Reading the interface between a nanobody and a Dictyostelium bromodomain

The target is the bromodomain of the ankyrin repeat, bromo and BTB domain-containing protein DDB_G0293800 from Dictyostelium discoideum: SMNEKNLTFCKGLINGMFKKKTSLAFQRPVDPLAEGIPDYFDVIKHPMDLGTIKGKLDNNGYSTIKDFAADVRLMFENALTYNADSSPVWKHAKTLLNAFDQKFLQN

The starting binder is a 122-residue nanobody: QVQLQESGGGLVQPGGSLRLSCAASGFNFSRYIMYWVRQAPGEGREWVSVISWDGGTAYYADSVKGRFTIARDNVKNTLYLLMDSLKSDDTAVYYCAAEPAHNRSEEDFDHWGQGTQVTVSS

A model of the two together, with the target as the first chain:
């Protein structure tokens, strides 16, 4: 499992994302029926979201900081894959991913 | 046919209150993230507030925090903006907008209303 310093850093990144309105679409697992996108799981084979990541952090579900970063990137890359690149959610994912990568590389 | 129709705007004195409504039809309202956006004369559009499709999470621009409240009624397909402690800087046309959380098609990703004027007289 991750040491306390790395865990605190990862929790800080996730909590920071939750504070941004641009994260709203990523806060819970995609529900294709409720959201009217029945083809979602045809395109996205490995769903991920901020709520799931936070739950894993809170329950020691990541062995390494690299495993945590992989889930964060998976979450945003799913959005970049599924959504049209002109859509607000695509642009939000791109911005949040770039900010994550900058903060993560500085650690 | 998708329609978003704002109402409830008007002329109000500083410190006053207004309740804006946005009636939705022609799409599945409960599946959409809903926004209030405003445009003051000669300015670009400024987001005001956003609410999740189930109404459980809401965000506000710093300029309106503590004064405005966004709410939705998914039974009546209506979005609301409760505006308290209005200031002259709040004078603008207010629009509601609907955005699906995920959207593969560019043609269906945004729906906008025609706007309702709010004027706060000095």
């Amino acid at each position: 499992s991750m040491n306390e310093k790395n865990l605190t850093f990862c929790k800080g990144l996730i909590n920071g994302m939750f504070k941004k309105k641009t994260s709203l679409a990523f806060q819970r697992p995609v529900d294709p029926l409720a959201e009217g996108i029945p083809d979602y799981f045809d395109v996205i084979k490995h769903p991920m979201d901020l709520g799931t990541i936070k739950g894993k952090l809170d329950n020691n579900g990541y062995s390494t900081i690299k495993d945590f970063a992989a889930d964060v990137r998976l979450m945003f890359e799913n959005a970049l894959t599924y959504n049209a690149d002109s859509s607000p959610v695509w642009k939000h994912a791109k911005t949040l991913l770039n900010a994550f990568d900058q903060k993560f590389l500085q650690n | 046919q998708v329609q978003l129709q704002e109402s409830g705007g008007g002329l109000v004195q500083p410190g006053g209150s207004l309740r804006l409504s946005c009636a939705a039809s022609g799409f599945n309202f409960s599946r959409y993230i809903m926004y209030w956006v405003r445009q003051a004369p000669g300015e670009g559009r400024e987001w005001v507030s956003v609410i999740s499709w189930d109404g459980g999470t809401a965000y506000y621009a710093d300029s309106v925090k503590g004064r405005f409240t966004i709410a939705r009624d998914n039974v009546k397909n209506t979005l609301y903006l409760l505006m308290d402690s209005l200031k002259s800087d709040d004078t603008a046309v207010y629009y509601c907008a609907a955005e699906p959380a995920h959207n593969r098609s560019e043609e269906d990703f945004d729906h906008w209303g025609q706007g309702t004027q709010v004027t706060v007289s000095s």

On the target, the site takes in a helical stretch around K21 and L24, an acidic segment carrying E35 and D39, and the run from Y82 to P88. The nanobody meets the first mainly with CDR2 and the others mainly with CDR3. Numbering is sequential along each chain, with no antibody scheme applied.

Every structure and outcome here comes from prediction, and nothing has been measured at the bench. Each mutant is compared with the baseline it is made from, meaning the best design so far.

We begin with I33R in CDR1, where the isoleucine rests against target L24. The mutant ranks far worse, and the model cannot place it reliably. A long, charged side chain probably fits poorly against that leucine. I33 stays.

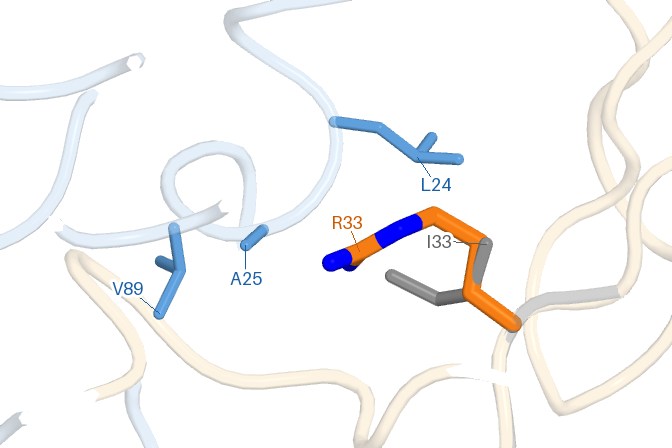
I33R overlaid on the baseline pose, with the old side chain gray, the new one orange and target L24, A25 and V89 blue. Here and below, any dashes link polar atoms that lie close in one sampled model; the text goes by what most predictions agree on, which may be fewer bonds.

Next, I33L is paired with Y59P. Both original residues touch target L24, and the CDR2 tyrosine also lies along target K20 and K21, hydrogen bonding to Q27 and the backbone of F18. The pair comes out far behind in the prediction, with no trustworthy pose. Proline, lacking both the aromatic ring and the hydroxyl, looks the harsher change, but either could contribute.

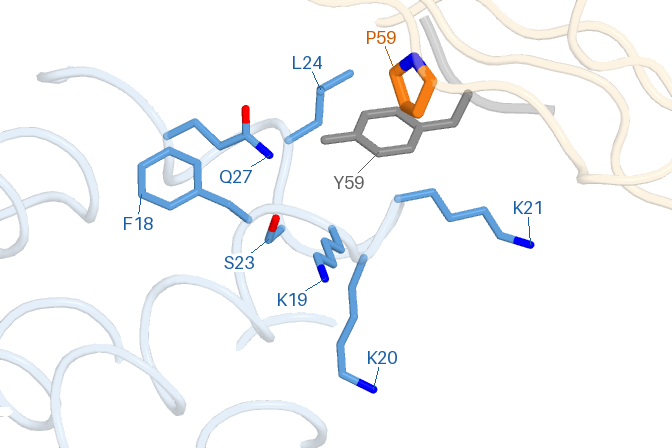
Y59P beside target F18, K20, K21, L24 and Q27.

R104F replaces a CDR3 arginine that forms a salt bridge with target D39 and leans on Y82. By the model, this mutant is far less likely to bind. No dependable geometry emerges, but the result suggests that a ring able to pack against tyrosine is no substitute for the arginine's charge and reach.

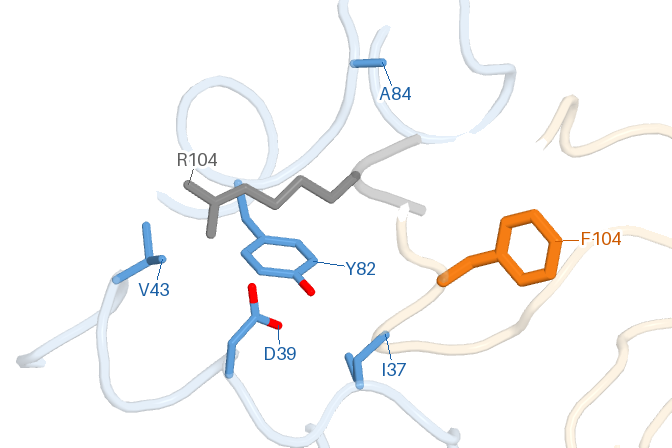
R104F superimposed on the baseline pose, near target I37, D39 and Y82.

R31H alters a CDR1 arginine that lies over target A34, E35 and G36 and hydrogen bonds to the target backbone at L33 and A34. The ranking hardly moves. Histidine still touches target E35 and G36 without those hydrogen bonds, so they seem to count for little. The baseline keeps R31.

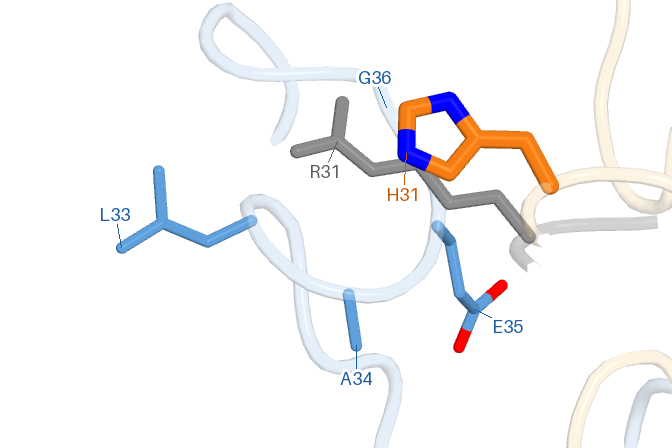
R31H with target L33, A34, E35 and G36.

F109L trims a CDR3 phenylalanine that sits against target S87 and P88. It comes out about level with the baseline. Leucine holds on to S87 alone, which suggests the ring's contact with the proline is dispensable. The change is not carried forward.

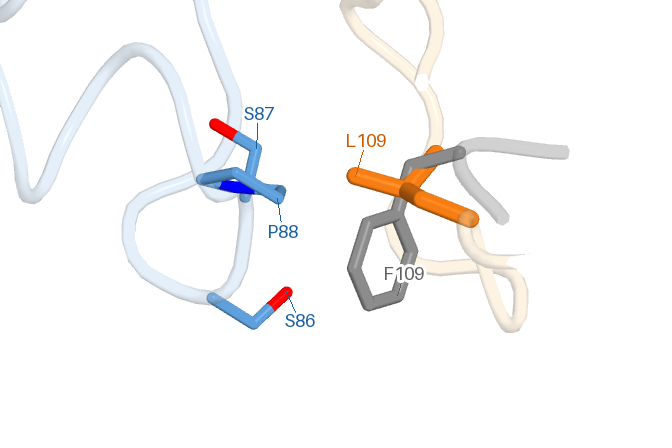
F109L next to target S86, S87 and P88.

Y35F and Y59T come together. Binder Y35 has no consistent contact with the target, whereas Y59 has its hydrogen bonds and packing between target F18 and Q27. The mutant ranks much lower and has no reliable placement. Threonine is probably too short to do the tyrosine's job, though an effect of Y35F within the nanobody cannot be excluded.

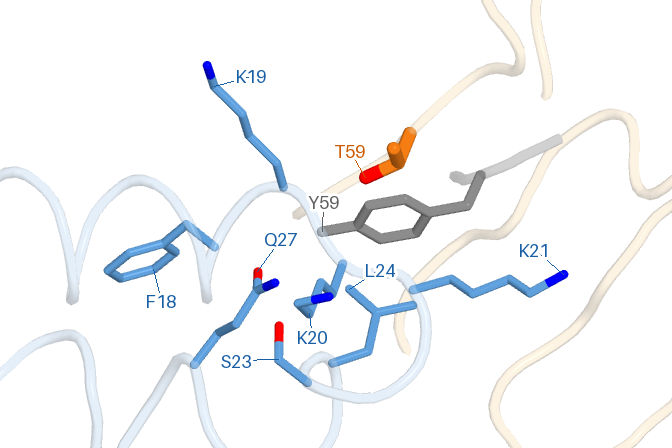
Y59T facing target F18, K21, L24 and Q27.

H102R changes a CDR3 histidine that hydrogen bonds to target E35 and nestles against I37, Y82 and N83. This one ranks better. Arginine forms a salt bridge with target E35 and a hydrogen bond to the backbone of A25, while still touching I37 and Y82. Its length and charge plausibly suit this acidic spot. Elsewhere, binder R31 gains a hydrogen bond to the target's E35 backbone, and binder E99 to target H92. H102R joins the baseline.

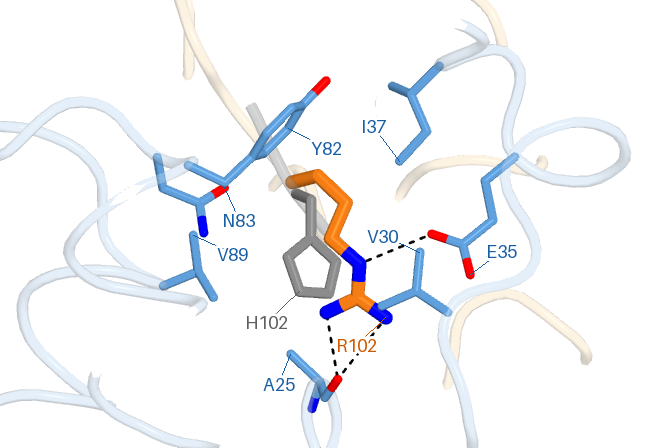
H102R among target A25, E35, I37, Y82 and N83.

On that background, R104F is combined with E106L. The arginine is the partner of target D39 and Y82, and the glutamate sits near the like charge of target D85. The mutant falls far behind, without a credible pose. Any relief of repulsion is apparently too small to offset R104F, which was already costly alone.

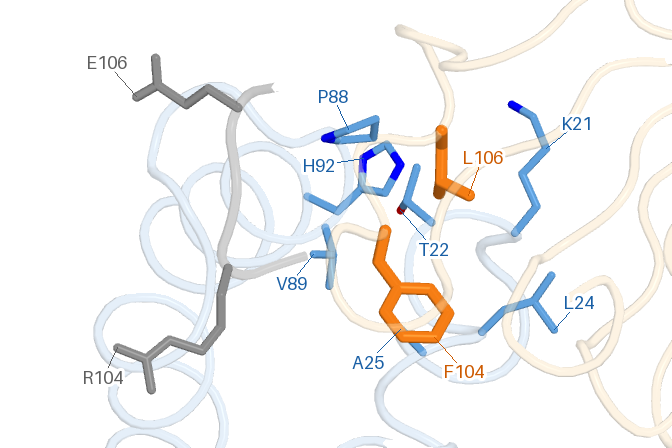
R104F and E106L laid onto the baseline pose, with target K21, L24, P88 and H92 drawn.

P100R and N103S both fall in CDR3. The proline only grazes target V89, while the asparagine touches target S87 and uses its backbone to hydrogen bond with N83 and A84. Together they rank far higher. Binder R100 now hydrogen bonds to the target's E35 backbone, as binder R31 stops doing so. S103 preserves the asparagine's backbone bonds, and binder R102 adds packing against target V30 and N83. Replacing the proline may let the loop settle more closely, but the smaller serine could matter too. Both changes are kept.

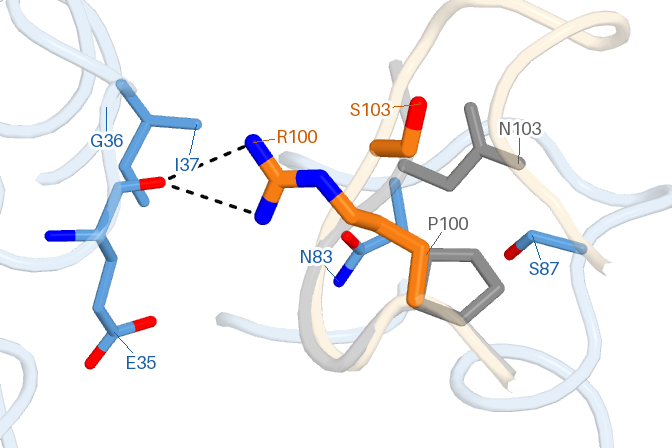
P100R and N103S with target E35, G36, I37, N83 and S87.

R102V with R104M replaces the arginines that pair with target E35 and D39, respectively, and bond to the target backbone at A25 and Y82. Binding becomes far less likely by the model, which settles on no clear arrangement. Neither valine nor methionine can form a salt bridge, a likely reason, though their shares cannot be separated.

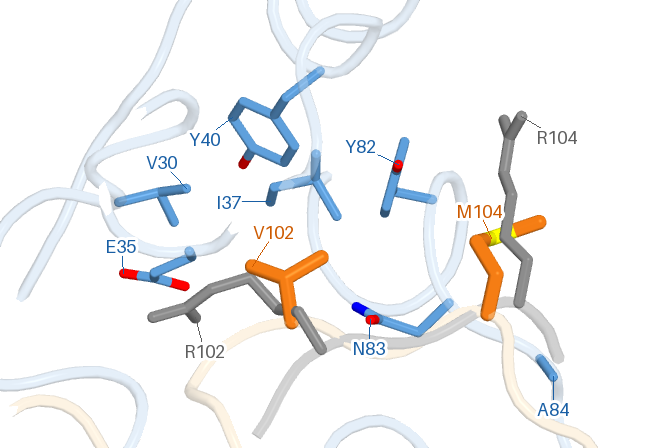
R102V and R104M near target V30, E35, I37 and Y82.

R31G is tried with R104Q. In this baseline, binder R31 simply rests on target E35, and binder R104 engages target D39 and Y82. The mutant ranks far worse. Glycine scarcely reaches the target, and glutamine keeps the hydrogen bond to the Y82 backbone but loses the salt bridge and packing. Other contacts shift, with binder E99 and R100 losing hydrogen bonds and binder N28 gaining one. The missing charge at 104 is a reasonable suspect, although glycine may also loosen CDR1.

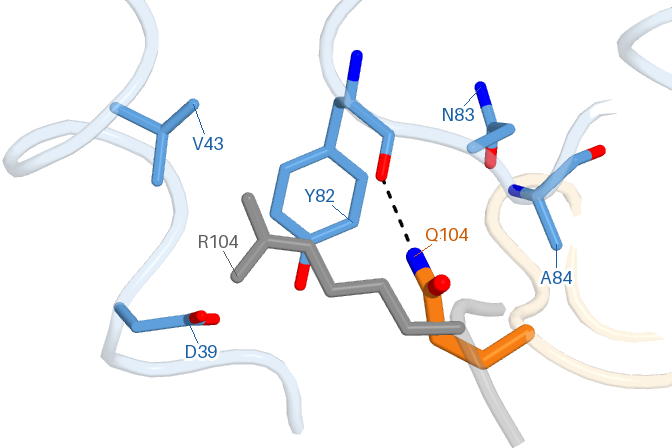
R104Q alongside target D39, V43 and Y82.

R31H and F109L now return as a pair. The arginine touches target E35, and the phenylalanine covers target A84, S86, S87 and P88. The combination comes out ahead in the prediction and becomes the baseline. Histidine contacts target E35 and G36, and leucine only S87. Binder R100 gains a hydrogen bond to the target's G36 backbone, and binder R102 packs against target A25. Against that, hydrogen bonds from binder E99 and R104 disappear, and binder E106 approaches the like charge of target D85. Each change was neutral on the starting design, and these mixed contacts do not clearly explain the gain.

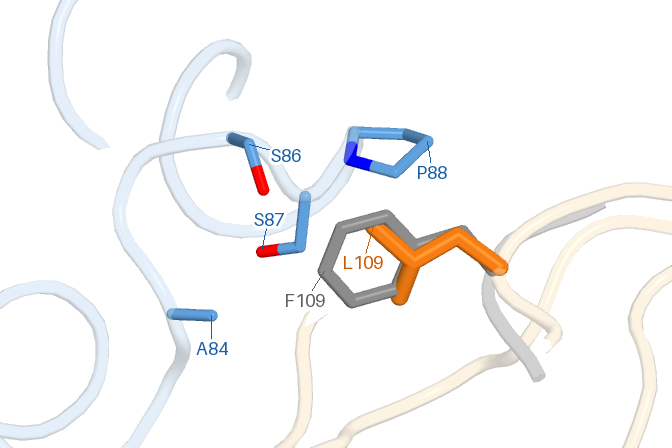
F109L against target A84, S86, S87 and P88.

S103K and R104W change neighbors in CDR3. The serine's backbone bonds to target N83 and A84, and the arginine's only steady contact is now with target Y82. This mutant ranks much lower. Lysine lies against Y82 without the backbone bonds, tryptophan merely brushes the target, and binder R102 loses its packing on target A25 and N83. The added bulk probably pushes the loop out of position.

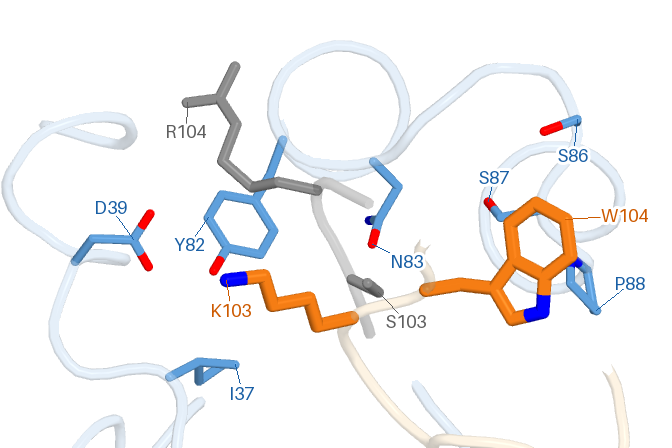
S103K and R104W with target D39, Y82, N83 and S86.

W53N accompanies R104Y. The CDR2 tryptophan lies against target A25 and E35, and the arginine against target Y82. The prediction puts the pair far behind and offers no firm pose. That fits the poor showing of other aromatics at 104, but losing the tryptophan's broad surface could also be responsible.

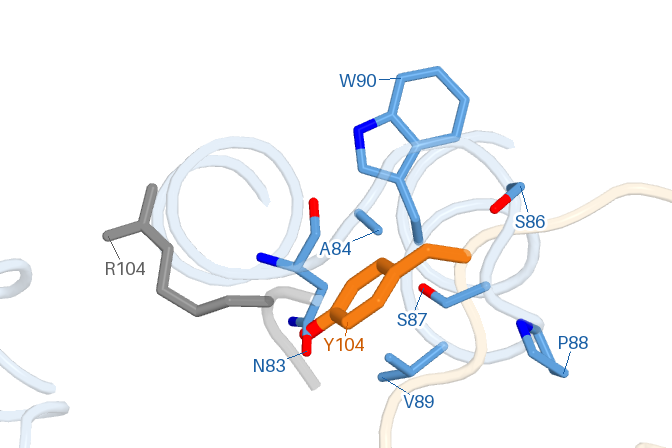
R104Y placed on the baseline pose, with target N83, A84, S87 and P88.

W53K and A101M replace that same tryptophan and a CDR3 alanine in glancing contact with target A25, E35 and V89. The model finds this mutant much less likely to bind and cannot dock it convincingly. Lysine may pack less well than the ring, or methionine may crowd a tight space.

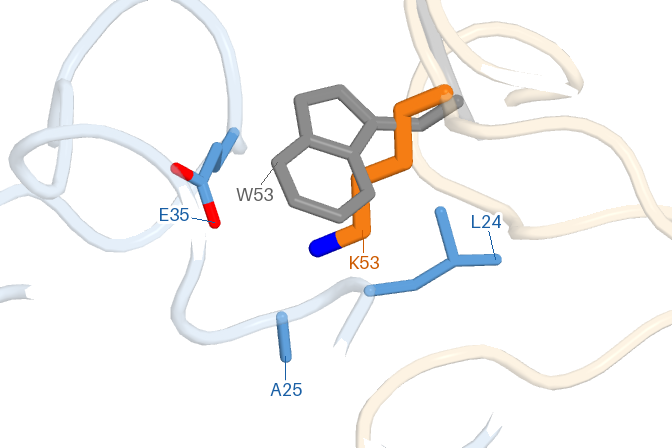
W53K overlaid on the baseline pose beside target L24, A25 and E35.

Y59P is then made alone. Here the tyrosine lies along target K19, K20, K21 and L24, with its hydrogen bonds to F18 and Q27. The mutant ranks lower. Proline still touches target K21 and L24, but the hydrogen bonds are gone, and binder V50 loses contact with target K21. The tyrosine's reach and hydroxyl appear to matter, and it stays.

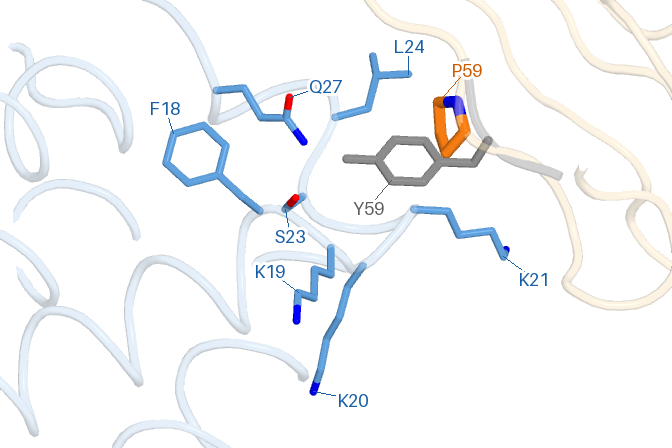
Y59P with target F18, K19, K20, K21, L24 and Q27.

The best design overall carries R31H, P100R, H102R, N103S and F109L. It ranks far better than the start and has a confidently predicted interface: QVQLQESGGGLVQPGGSLRLSCAASGFNFSHYIMYWVRQAPGEGREWVSVISWDGGTAYYADSVKGRFTIARDNVKNTLYLLMDSLKSDDTAVYYCAAERARSRSEEDLDHWGQGTQVTVSS

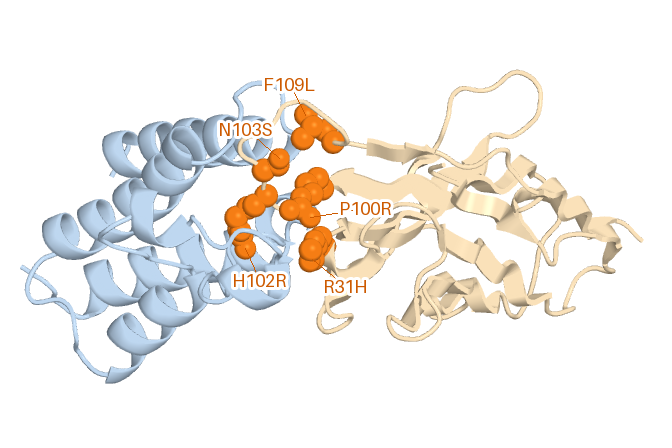
The whole final complex, with the target pale blue, the binder pale orange and side chains that differ from the start as orange spheres.

Against this target, the predictions favor a CDR3 that brings long, positive side chains to the acidic segment. Binder R102 is the clearest case, pairing with target E35 and reaching the A25 backbone. Arginine is also preferred at binder 104, beside target Y82, although its salt bridge to D39 is not steady in the final model. Binder R100 and S103 are supported as a pair, the first bonding to the target backbone at G36, the second holding target N83 and A84 through its own backbone.

Around target K21 and L24, the predictions favor hydrophobic and aromatic packing, with isoleucine at binder 33 and a hydrogen-bonding tyrosine at 59. Binder W53 and a small residue at 101 look worth keeping, though neither is tested alone. Binder positions 31 and 109 are more forgiving, accepting histidine and leucine. The changes to avoid, by the model, are those that put arginine at 33, remove the tyrosine at 59, or trade the CDR3 arginines for uncharged side chains, especially an aromatic at 104.